# Shaping a nanobody against a cyanobacterial STAS domain

The nanobody covers a patch of β-strands and neighbouring loops on a STAS domain-containing protein from Cyanobacteriota. Valine, proline and isoleucine side chains lie there among threonines, glutamines and charged residues.

Target sequence: MEVKTNDYRVWYDPETATVNFQGLIRESQIADYKPLEELLEAIIAQKPPVIAMNLQELEFLNSSGMTILSRFVIGVRNKKIIQLVVRASKKIAWQNKSLANWQRLMPGITLQYE

Starting nanobody: EVQLVESGGGLVQPGGSLRLSCAASGFTFSDSVNAWYRQAPGKGRELVAGILLSGNTNYADSVKGRFTISRDNAKNTLYLQMNSLRPEDTAVYYCAAYLLSPVDGRGAFHWGQGTLVTVSS

The predicted pose of the binder on its target:
């Protein structure tokens, strides 16, 4: 399970329950996000007991990309049967505010900084 | 040292029951996401049941209504009660816990060695 473009890569490792995000998520057209949305929806549909989001190499996320990831967090929350772990970096500026917002949306998030 | 030790597997006739146990050492089940997985011959490992940090449980559709996951915190032991067993439940059953490293925050499942359940007439 993988989405790869010139700017970014997202892939799922079921053995570590981790969806890894790498690079610059900055598509200008919503249609270009469809493969990413489908990957994230497919992970939720498997109803794993844990999903870890590895954001430590996600250097940039535009407003449309933020919407896609926030919908994923809400989707995980709404299942109520999935523990969400977020691995983040204090070195990457967009993450501080966005992680606080996600913790408001889903208070049960386990947040880990490197 | 993290250890998970399963017990309670065996041979049972269709319609029968078994209770699997998993004793943990080196960590506390209540501080982790707990799960039972199974692997049938020639198939991949699949989730059977889980307990989240919230205490909420989930089940694979194939076992809902027949299997119950539970935990005894005083004994640090995870259980799987299996009722109305079917031949398709034949598999090696694994106890699992998802633990976060205190050093780097990475998570991984830790696994027991497995216990065999055979359902046949």
């Amino acid at each position: 399970m993988e989405v790869k473009t010139n700017d970014y890569r997202v892939w799922y490792d079921p053995e570590t329950a981790t969806v890894n995000f790498q690079g610059l998520i900055r598509e200008s057209q919503i249609a270009d996000y469809k493969p990413l949305e489908e990957l994230l929806e497919a992970i939720i549909a498997q109803k794993p007991p844990v999903i870890a989001m590895n954001l430590q190499e996600l250097e940039f996320l535009n407003s449309s990309g933020m919407t896609i990831l926030s919908r994923f967090v809400i989707g995980v929350r709404n299942k109520k049967i999935i523990q969400l772990v977020v691995r983040a970096s204090k070195k990457i500026a967009w993450q501080n505010k966005s992680l606080a917002n996600w913790q408001r949306l889903m208070p049960g998030i386990t947040l880990q900084y490197e | 040292e993290v250890q998970l030790v399963e017990s309670g597997g065996g041979l049972v006739q269709p319609g029968g029951s078994l209770r699997l146990s998993c004793a943990a050492s080196g960590f506390t089940f209540s501080d982790s996401v707990n799960a039972w997985y199974r692997q049938a011959p020639g198939k991949g490992r699949e989730l059977v049941a889980g307990i989240l940090l919230s205490g909420n449980t989930n089940y694979a559709d194939s076992v809902k209504g027949r299997f119950t996951i539970s935990r005894d915190n005083a004994k640090n032991t995870l259980y799987l009660q299996m009722n109305s067993l079917r031949p398709e439940d034949t598999a090696v059953y694994y106890c699992a816990a998802y633990l976060l490293s205190p050093v780097d925050g990475r998570g991984a499942f830790h696994w027991g060695q497995g216990t065999l359940v055979t359902v046949s007439s």

At the outset, the binder's CDR1 touches target Val50 and Gln83, its CDR2 lies along Ile81 to Gln83, and its CDR3 reaches from Thr16 to Arg87 and Gln112. Each design adds mutations to the current lead, the best sequence so far. All structures and binding effects here are predicted by computer, not measured in a laboratory.

## 1. p.Gly107Leu and p.Phe109Trp

In CDR3, Gly107 only grazes target Thr16, while Phe109 rests on target Pro49. The model says the pair strengthens the interface, so this design becomes the current lead.

Leu107 lies against target Arg87, which binder Arg106 no longer approaches, and Trp109 covers target Pro49 and Val50. Added nonpolar contact and less repulsion between the arginines may both help, though neither mutation can be credited alone.

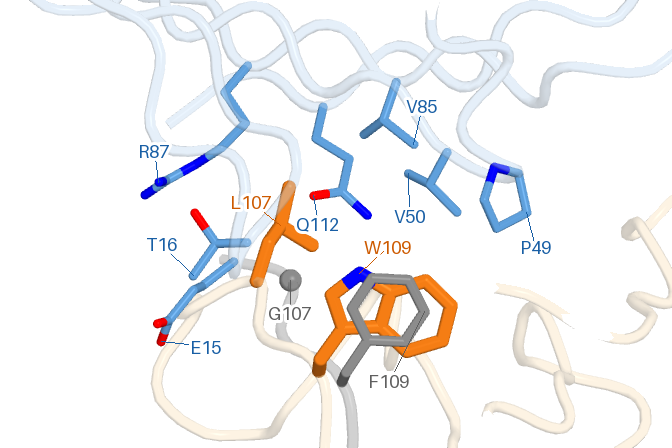
The sites of p.Gly107Leu and p.Phe109Trp, with old side chains in gray, new ones in orange, and target residues including Pro49, Val50 and Arg87 in blue. Dashes in these pictures mark polar contacts in a single prediction; a bond that most other predictions lack is treated as absent in the text.

## 2. p.Val33Leu and p.Asn58Tyr

Val33 in CDR1 touches target Val50 and Gln83. Asn58 in CDR2 rests on target Ile81 and hydrogen-bonds to its backbone. With these mutations, the binder is predicted to end up binding far worse.

No reliable bound arrangement emerges, so crowding by the larger side chains is only a guess.

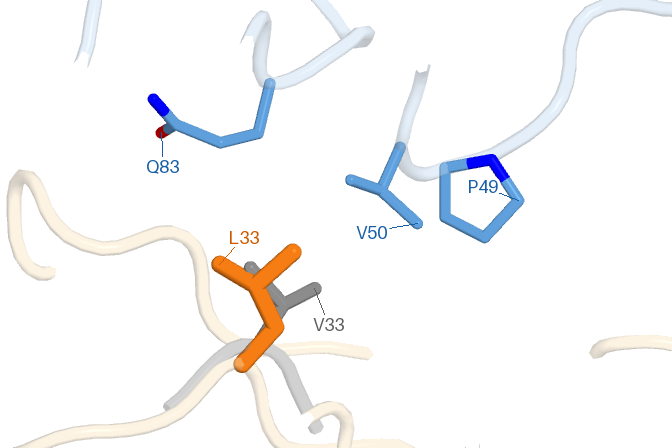
The p.Val33Leu site with target Pro49, Val50 and Gln83.

## 3. p.Leu52Met

Leu52 in CDR2 sits against target Pro49, Ile81 and Ile82. For the binder carrying methionine, predicted association is disfavored relative to the current lead.

Met52 keeps both isoleucines but trades target Pro49 for Lys80. Branched leucine may fit this nonpolar patch better than a longer, more flexible chain.

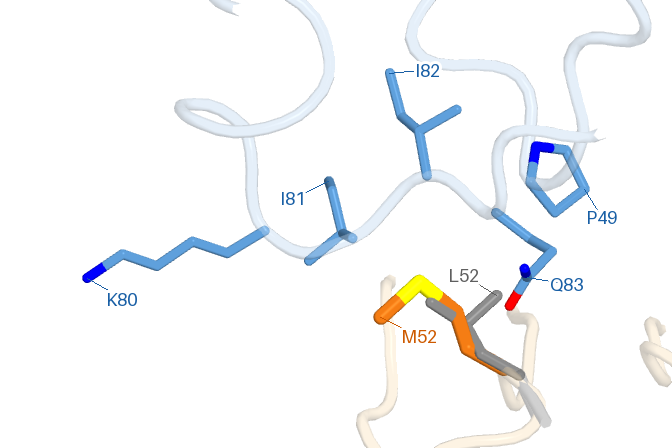
The p.Leu52Met site with target Pro49, Lys80, Ile81 and Ile82.

## 4. p.Leu52Gln and p.Asn58Met

Leu52 and Asn58 both touch target Ile81, with the asparagine also bonding to its backbone. The model says these mutations weaken the interface.

The binder's placement is uncertain. Plausibly, glutamine is too polar for the isoleucine patch, and methionine cannot donate asparagine's hydrogen bond.

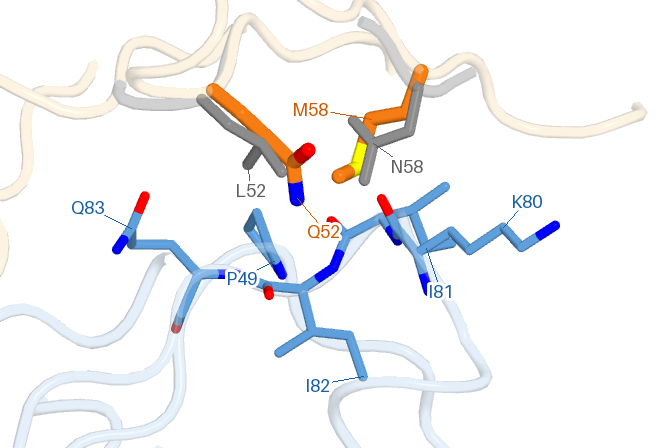
The p.Leu52Gln and p.Asn58Met sites with target Pro49, Ile81 and Ile82.

## 5. p.Val33Leu and p.Leu52Tyr

Val33 meets target Val50 and Gln83, while Leu52 meets target Pro49, Ile81 and Ile82. As for this pair, the binder ends up with far worse predicted binding.

The model settles on no dependable pose. Both designs containing Leu33 fare badly, hinting at limited room, but each includes another mutation.

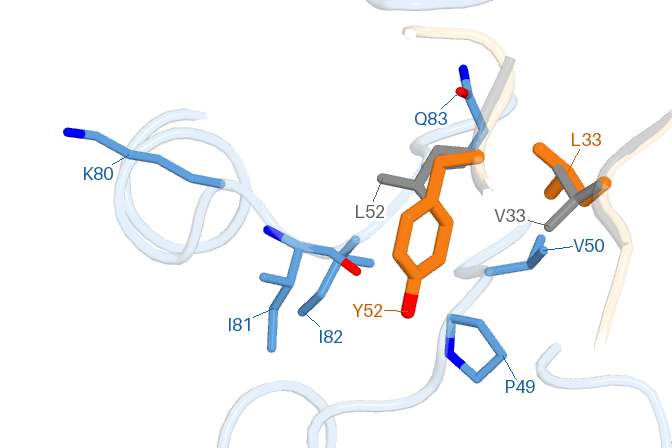
The p.Val33Leu and p.Leu52Tyr variant laid onto the earlier design's pose, with target Val50, Ile81, Ile82 and Gln83.

## 6. p.Leu52Ile and p.Tyr98Thr

Leu52 contacts target Pro49 and the isoleucines, and Tyr98 in CDR3 contacts target Val50. For the binder carrying both mutations, computed association is less favorable than for the current lead.

Ile52 exchanges target Pro49 for Gln83, and Thr98 still reaches Val50. Some contacts form elsewhere, but Asn58 loses its bond to target Ile81 and Leu107 leaves target Arg87. These losses may outweigh the gains.

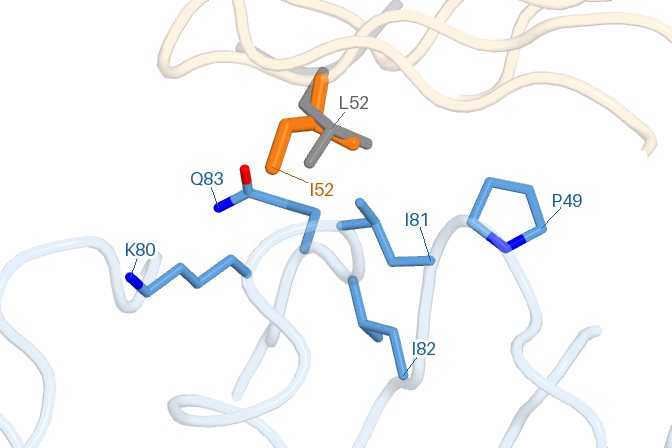
The p.Leu52Ile site with target Pro49, Ile81, Ile82 and Gln83.

## 7. p.Leu53Ala, p.Gly105Phe and p.Leu107Glu

Leu53 in CDR2 rests on target Gln83. In CDR3, Gly105 brushes target Arg87 and Leu107 lies against it. The model says the trio leaves the interface about as strong as before, and the current lead stays.

Ala53 and Glu107 make no lasting contact, so glutamate forms no steady salt bridge. Phe105 settles against target Arg87 and Glu114, perhaps making up for the missing Leu107.

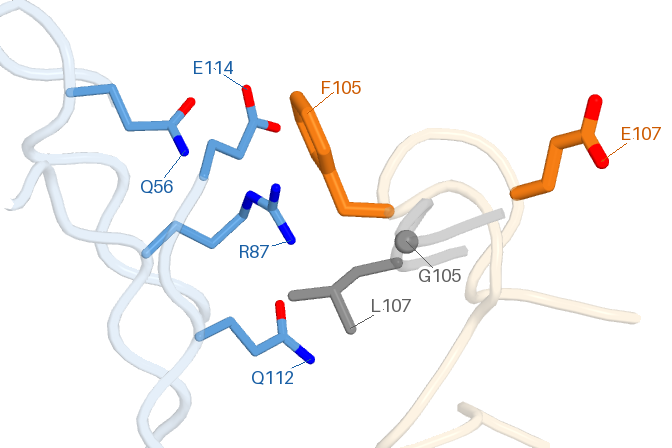
The p.Gly105Phe and p.Leu107Glu sites, with the old binder laid onto the new pose beside target Arg87, Gln112 and Glu114.

## 8. p.Leu52Asn and p.Leu53Val

Together, these leucines cover target Pro49 and Ile81 to Gln83. With both replaced, the binder is expected to bind worse.

The pose is too uncertain to assign contacts. Shortening both side chains, and making one polar, probably removes useful packing.

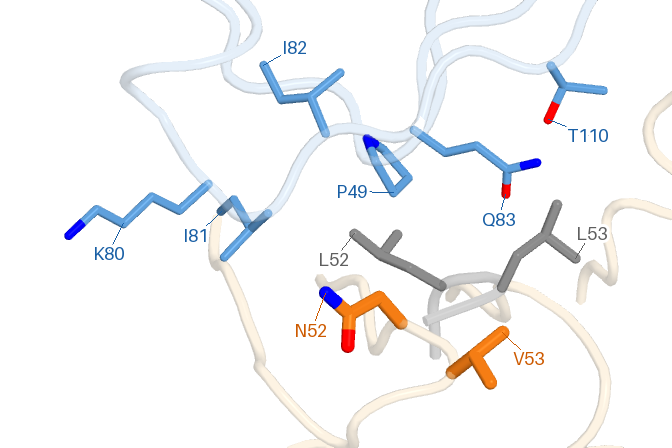
The p.Leu52Asn and p.Leu53Val sites with target Ile81, Ile82 and Gln83.

## 9. p.Val103Pro and p.Ala108Arg

Neither Val103 nor Ala108 in CDR3 touches the target consistently. For the binder carrying this pair, predicted association is favored over the current lead, and both mutations are kept.

Pro103 has no steady partner, and Arg108 only skims target Thr16. Elsewhere, Val33 gains target Pro49 and Leu100 gains target Gln83, while Asn58 loses its bond to target Ile81. These contacts offer no clear explanation, though proline may help shape the loop.

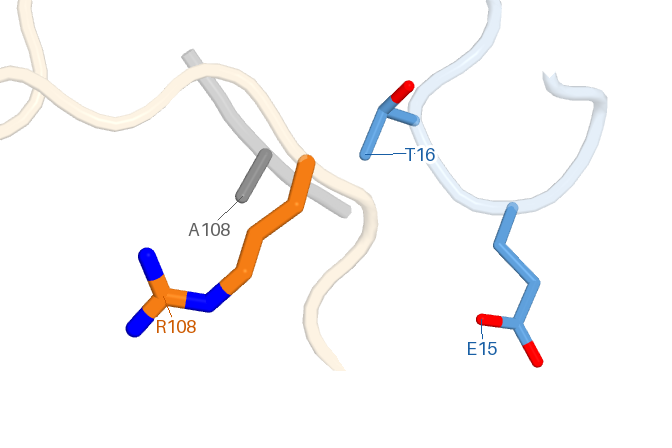
The p.Ala108Arg site with target Glu15 and Thr16.

## 10. p.Leu99Pro

Leu99 in CDR3 also lacks a steady target contact. The model says proline here strengthens the interface, and it joins the current lead.

Pro99 stays off the target, but Arg108 now rests on target Thr16, and Trp109 forms a backbone-to-backbone hydrogen bond with target Glu15. Proline restricts backbone rotation, so it may hold CDR3 in a shape suited to binding.

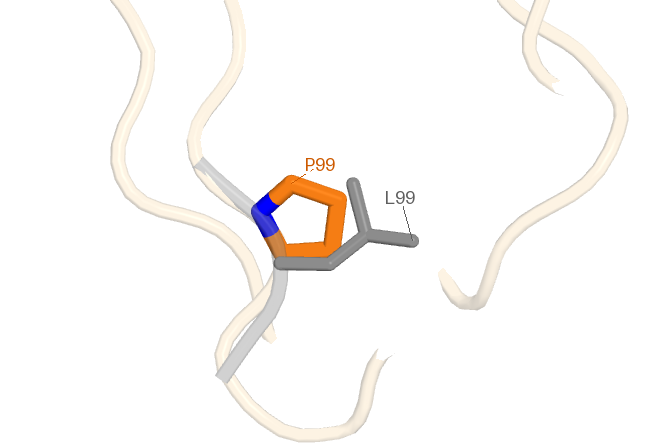
The p.Leu99Pro site, with no target residue near enough to draw.

## 11. p.Leu107Val

Leu107 lies against target Arg87. As for valine at this position, the binder ends up binding far worse in the prediction.

Val107 loses that contact and only grazes target Gln112. Arginine offers a hydrocarbon stem to pack against, and valine, one carbon shorter than leucine, probably cannot reach it.

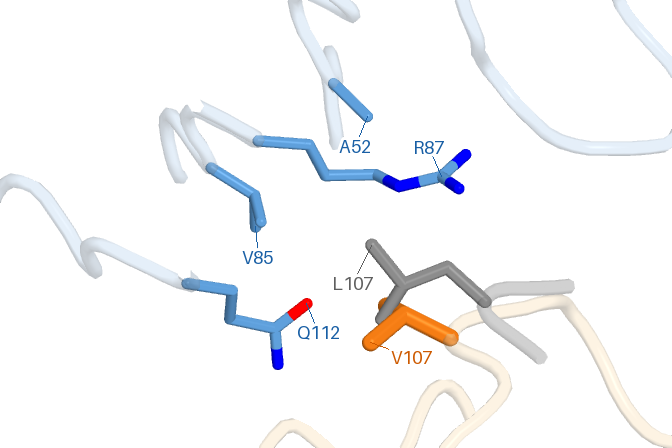
The p.Leu107Val site with target Val85, Arg87 and Gln112.

## 12. p.Tyr98Leu

Tyr98 now touches target Thr16, Ala17 and Val50 and hydrogen-bonds to the Thr16 backbone. For the binder carrying leucine, modelled association is strongly disfavored relative to the current lead.

Leu98 makes only glancing contact with target Thr16 and Ala17. Losing both ring and hydroxyl likely costs more than is regained by a new bond from Asn58 to the target's Lys47 backbone.

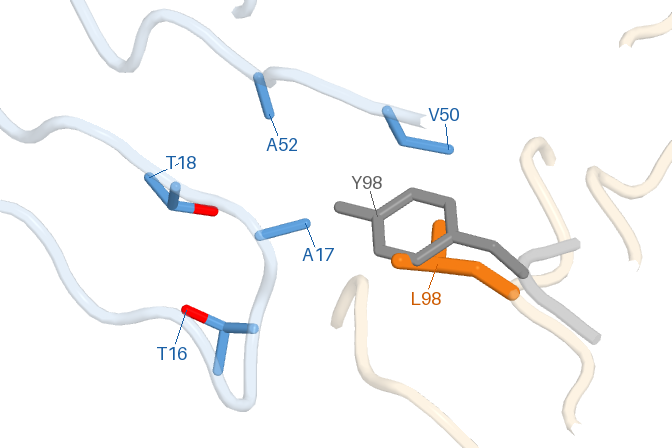
The p.Tyr98Leu site with target Thr16, Ala17 and Val50.

## 13. p.Val33Met and p.Pro102Ser

Val33 sits among target Pro49, Val50 and Gln83, while Pro102 in CDR3 has no steady partner. The model says these mutations greatly weaken the interface.

Met33 loses target Pro49, Leu52 leaves both target isoleucines, and binder Asn56 loses a bond to the target's Lys80 backbone. A larger residue at 33 may push CDR2 away, consistent with the Leu33 designs, although Ser102 could also loosen CDR3.

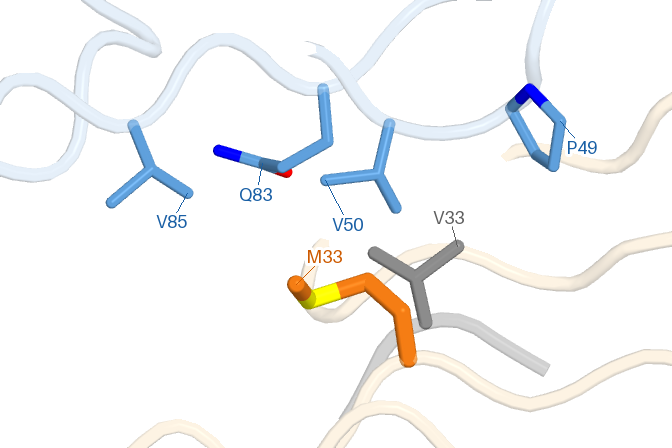
The p.Val33Met site with target Pro49, Val50 and Gln83.

## 14. p.Leu107Gly and p.Arg108Ala

Leu107 rests on target Arg87 and Arg108 on target Thr16. With both returned to their starting residues, the binder is predicted to bind far worse.

The Gly107 backbone hydrogen-bonds to target Arg87 and Gln112, and Ala108 just brushes Arg87. However, Tyr98 loses packing against target Thr16 and Ala17, and Trp109 loses its bond to target Glu15. The new bonds apparently cannot replace these contacts and the leucine's packing.

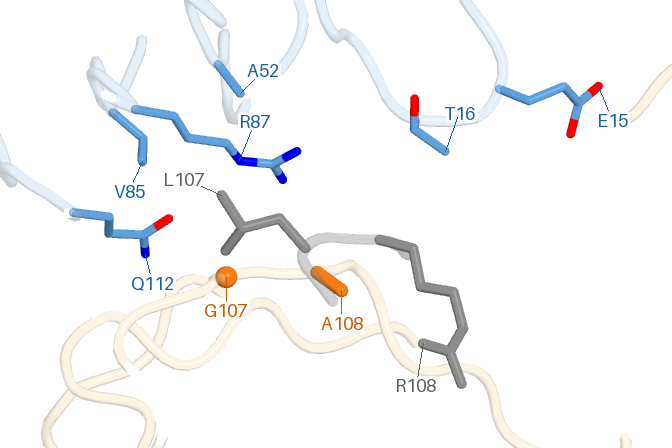
The p.Leu107Gly and p.Arg108Ala sites with target Glu15, Thr16, Arg87 and Gln112.

## 15. p.Leu100Val, p.Asp104Gly and p.Arg106Pro

In CDR3, Leu100 touches target Gln83 and Thr110, and its backbone bonds to target Gln112. Asp104 and Arg106 have no lasting contacts. For the binder carrying all three mutations, predicted association is favored, making it the current lead.

Val100 meets target Val85 and Thr110 and keeps the Gln112 bond. The Gly104 backbone bonds to target Glu114, while Pro106 stays free. CDR2 gains hydrogen bonds to target Lys47, Ile81 and Gln83, although the contacts gained in design 10 fade. Removing a negative charge near target Glu114 and reshaping the loop may both contribute.

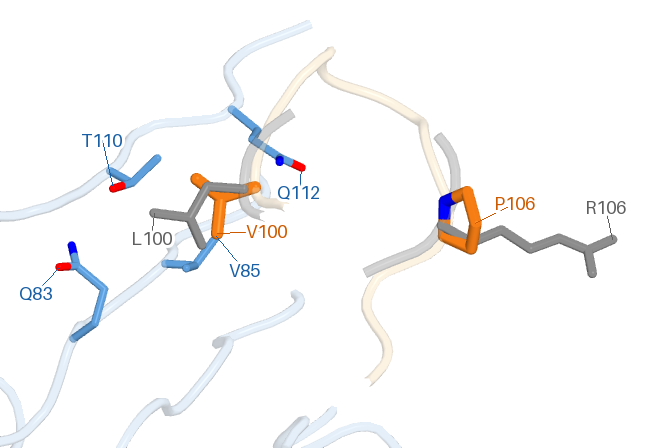
The p.Leu100Val and p.Arg106Pro sites with target Gln83, Val85, Thr110 and Gln112.

## 16. p.Leu52Gly and p.Arg108Asn

Leu52 now covers target Ile81, Ile82 and Gln83, and Arg108 hardly reaches target Thr16. As for this pair, predicted binding ends up far worse.

Asn108 rests on Thr16, but Gly52 makes no steady contact, and hydrogen bonds to target Ile81, Gln83 and Glu114 disappear. The gap left by leucine is a likely cause, though not isolated here.

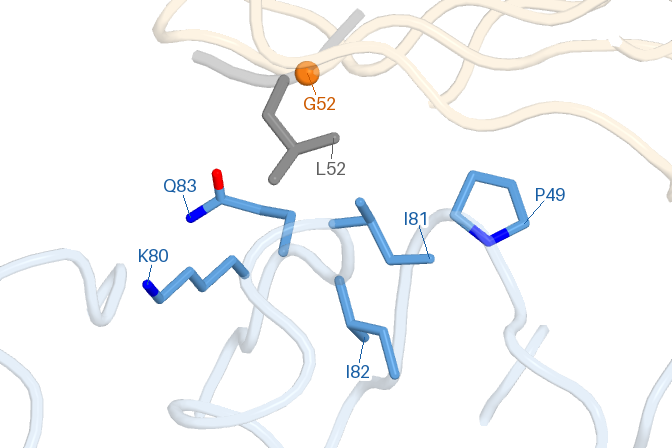
The p.Leu52Gly site with target Ile81, Ile82 and Gln83.

## 17. p.Leu52His

Leu52, lying along target Ile81 to Gln83, is mutated alone. The model says histidine weakens the interface.

His52 keeps those neighbours and adds a bond to the target's Ile82 backbone, yet binder Leu53 and Asn58 lose their hydrogen bonds. The polar ring seems to disturb more than it adds.

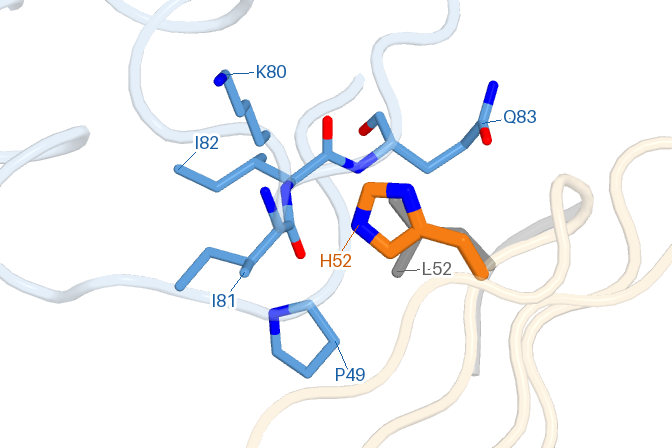
The p.Leu52His site with target Ile81, Ile82 and Gln83.

## 18. p.Asn58Leu

Asn58 touches target Ile81 and bonds to the backbones of target Lys47 and Ile81. For the binder carrying leucine, computed association is disfavored relative to the current lead.

Leu58 contacts target Pro49 and Ile81, but its side chain cannot hydrogen-bond, and Asn56 also loses its bond to target Lys80. Since leucine and asparagine are similar in size, the amide is probably what matters.

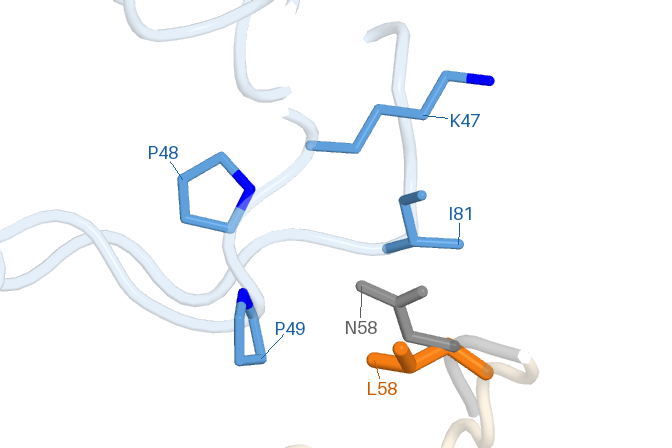
The p.Asn58Leu site with target Lys47, Pro49 and Ile81.

## What this target wants from a binder

Design 15 is the overall best, with far better predicted binding than the starting nanobody and a confidently modelled interface. It carries p.Leu99Pro, p.Leu100Val, p.Val103Pro, p.Asp104Gly, p.Arg106Pro, p.Gly107Leu, p.Ala108Arg and p.Phe109Trp, all in CDR3.

Final sequence: EVQLVESGGGLVQPGGSLRLSCAASGFTFSDSVNAWYRQAPGKGRELVAGILLSGNTNYADSVKGRFTISRDNAKNTLYLQMNSLRPEDTAVYYCAAYPVSPPGGPLRWHWGQGTLVTVSS

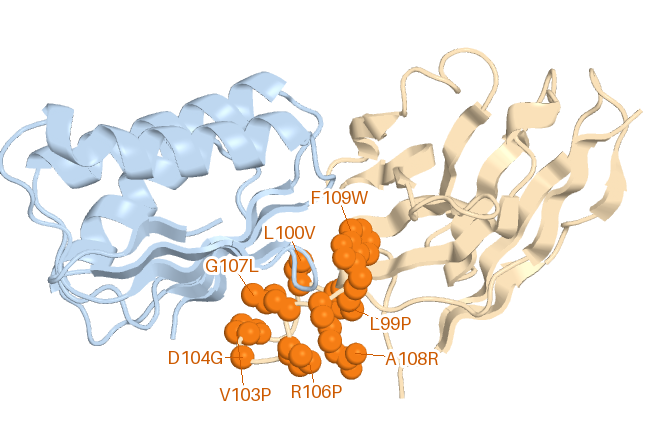
The whole final complex, with the target pale blue, the binder pale orange, and side chains that differ from the start as orange spheres.

The predictions favor nonpolar cover for the target's Pro49 and Val50 patch, supplied by a compact Val33, framework Leu47 and aromatic Trp109. Along target Ile81 to Gln83, they favor leucine at binder position 52, accompanied by Leu53, with Asn56 and Asn58 bonding to nearby target backbone.

In CDR3, they favor tyrosine at 98 beside target Thr16, and a hydrophobic side chain long enough to reach target Arg87, as Leu107 does. Proline at 99 helps without a contact of its own. The favored loop is rich in proline and glycine, with Val100, Gly104 and Gly105 offering their backbones to target Gln112, Glu114 and Arg87, respectively.

The predictions argue against replacing Leu52, shortening Leu107, or exchanging Tyr98 or Asn58 for leucine. They also discourage larger residues at binder position 33, although that evidence comes only from paired mutations.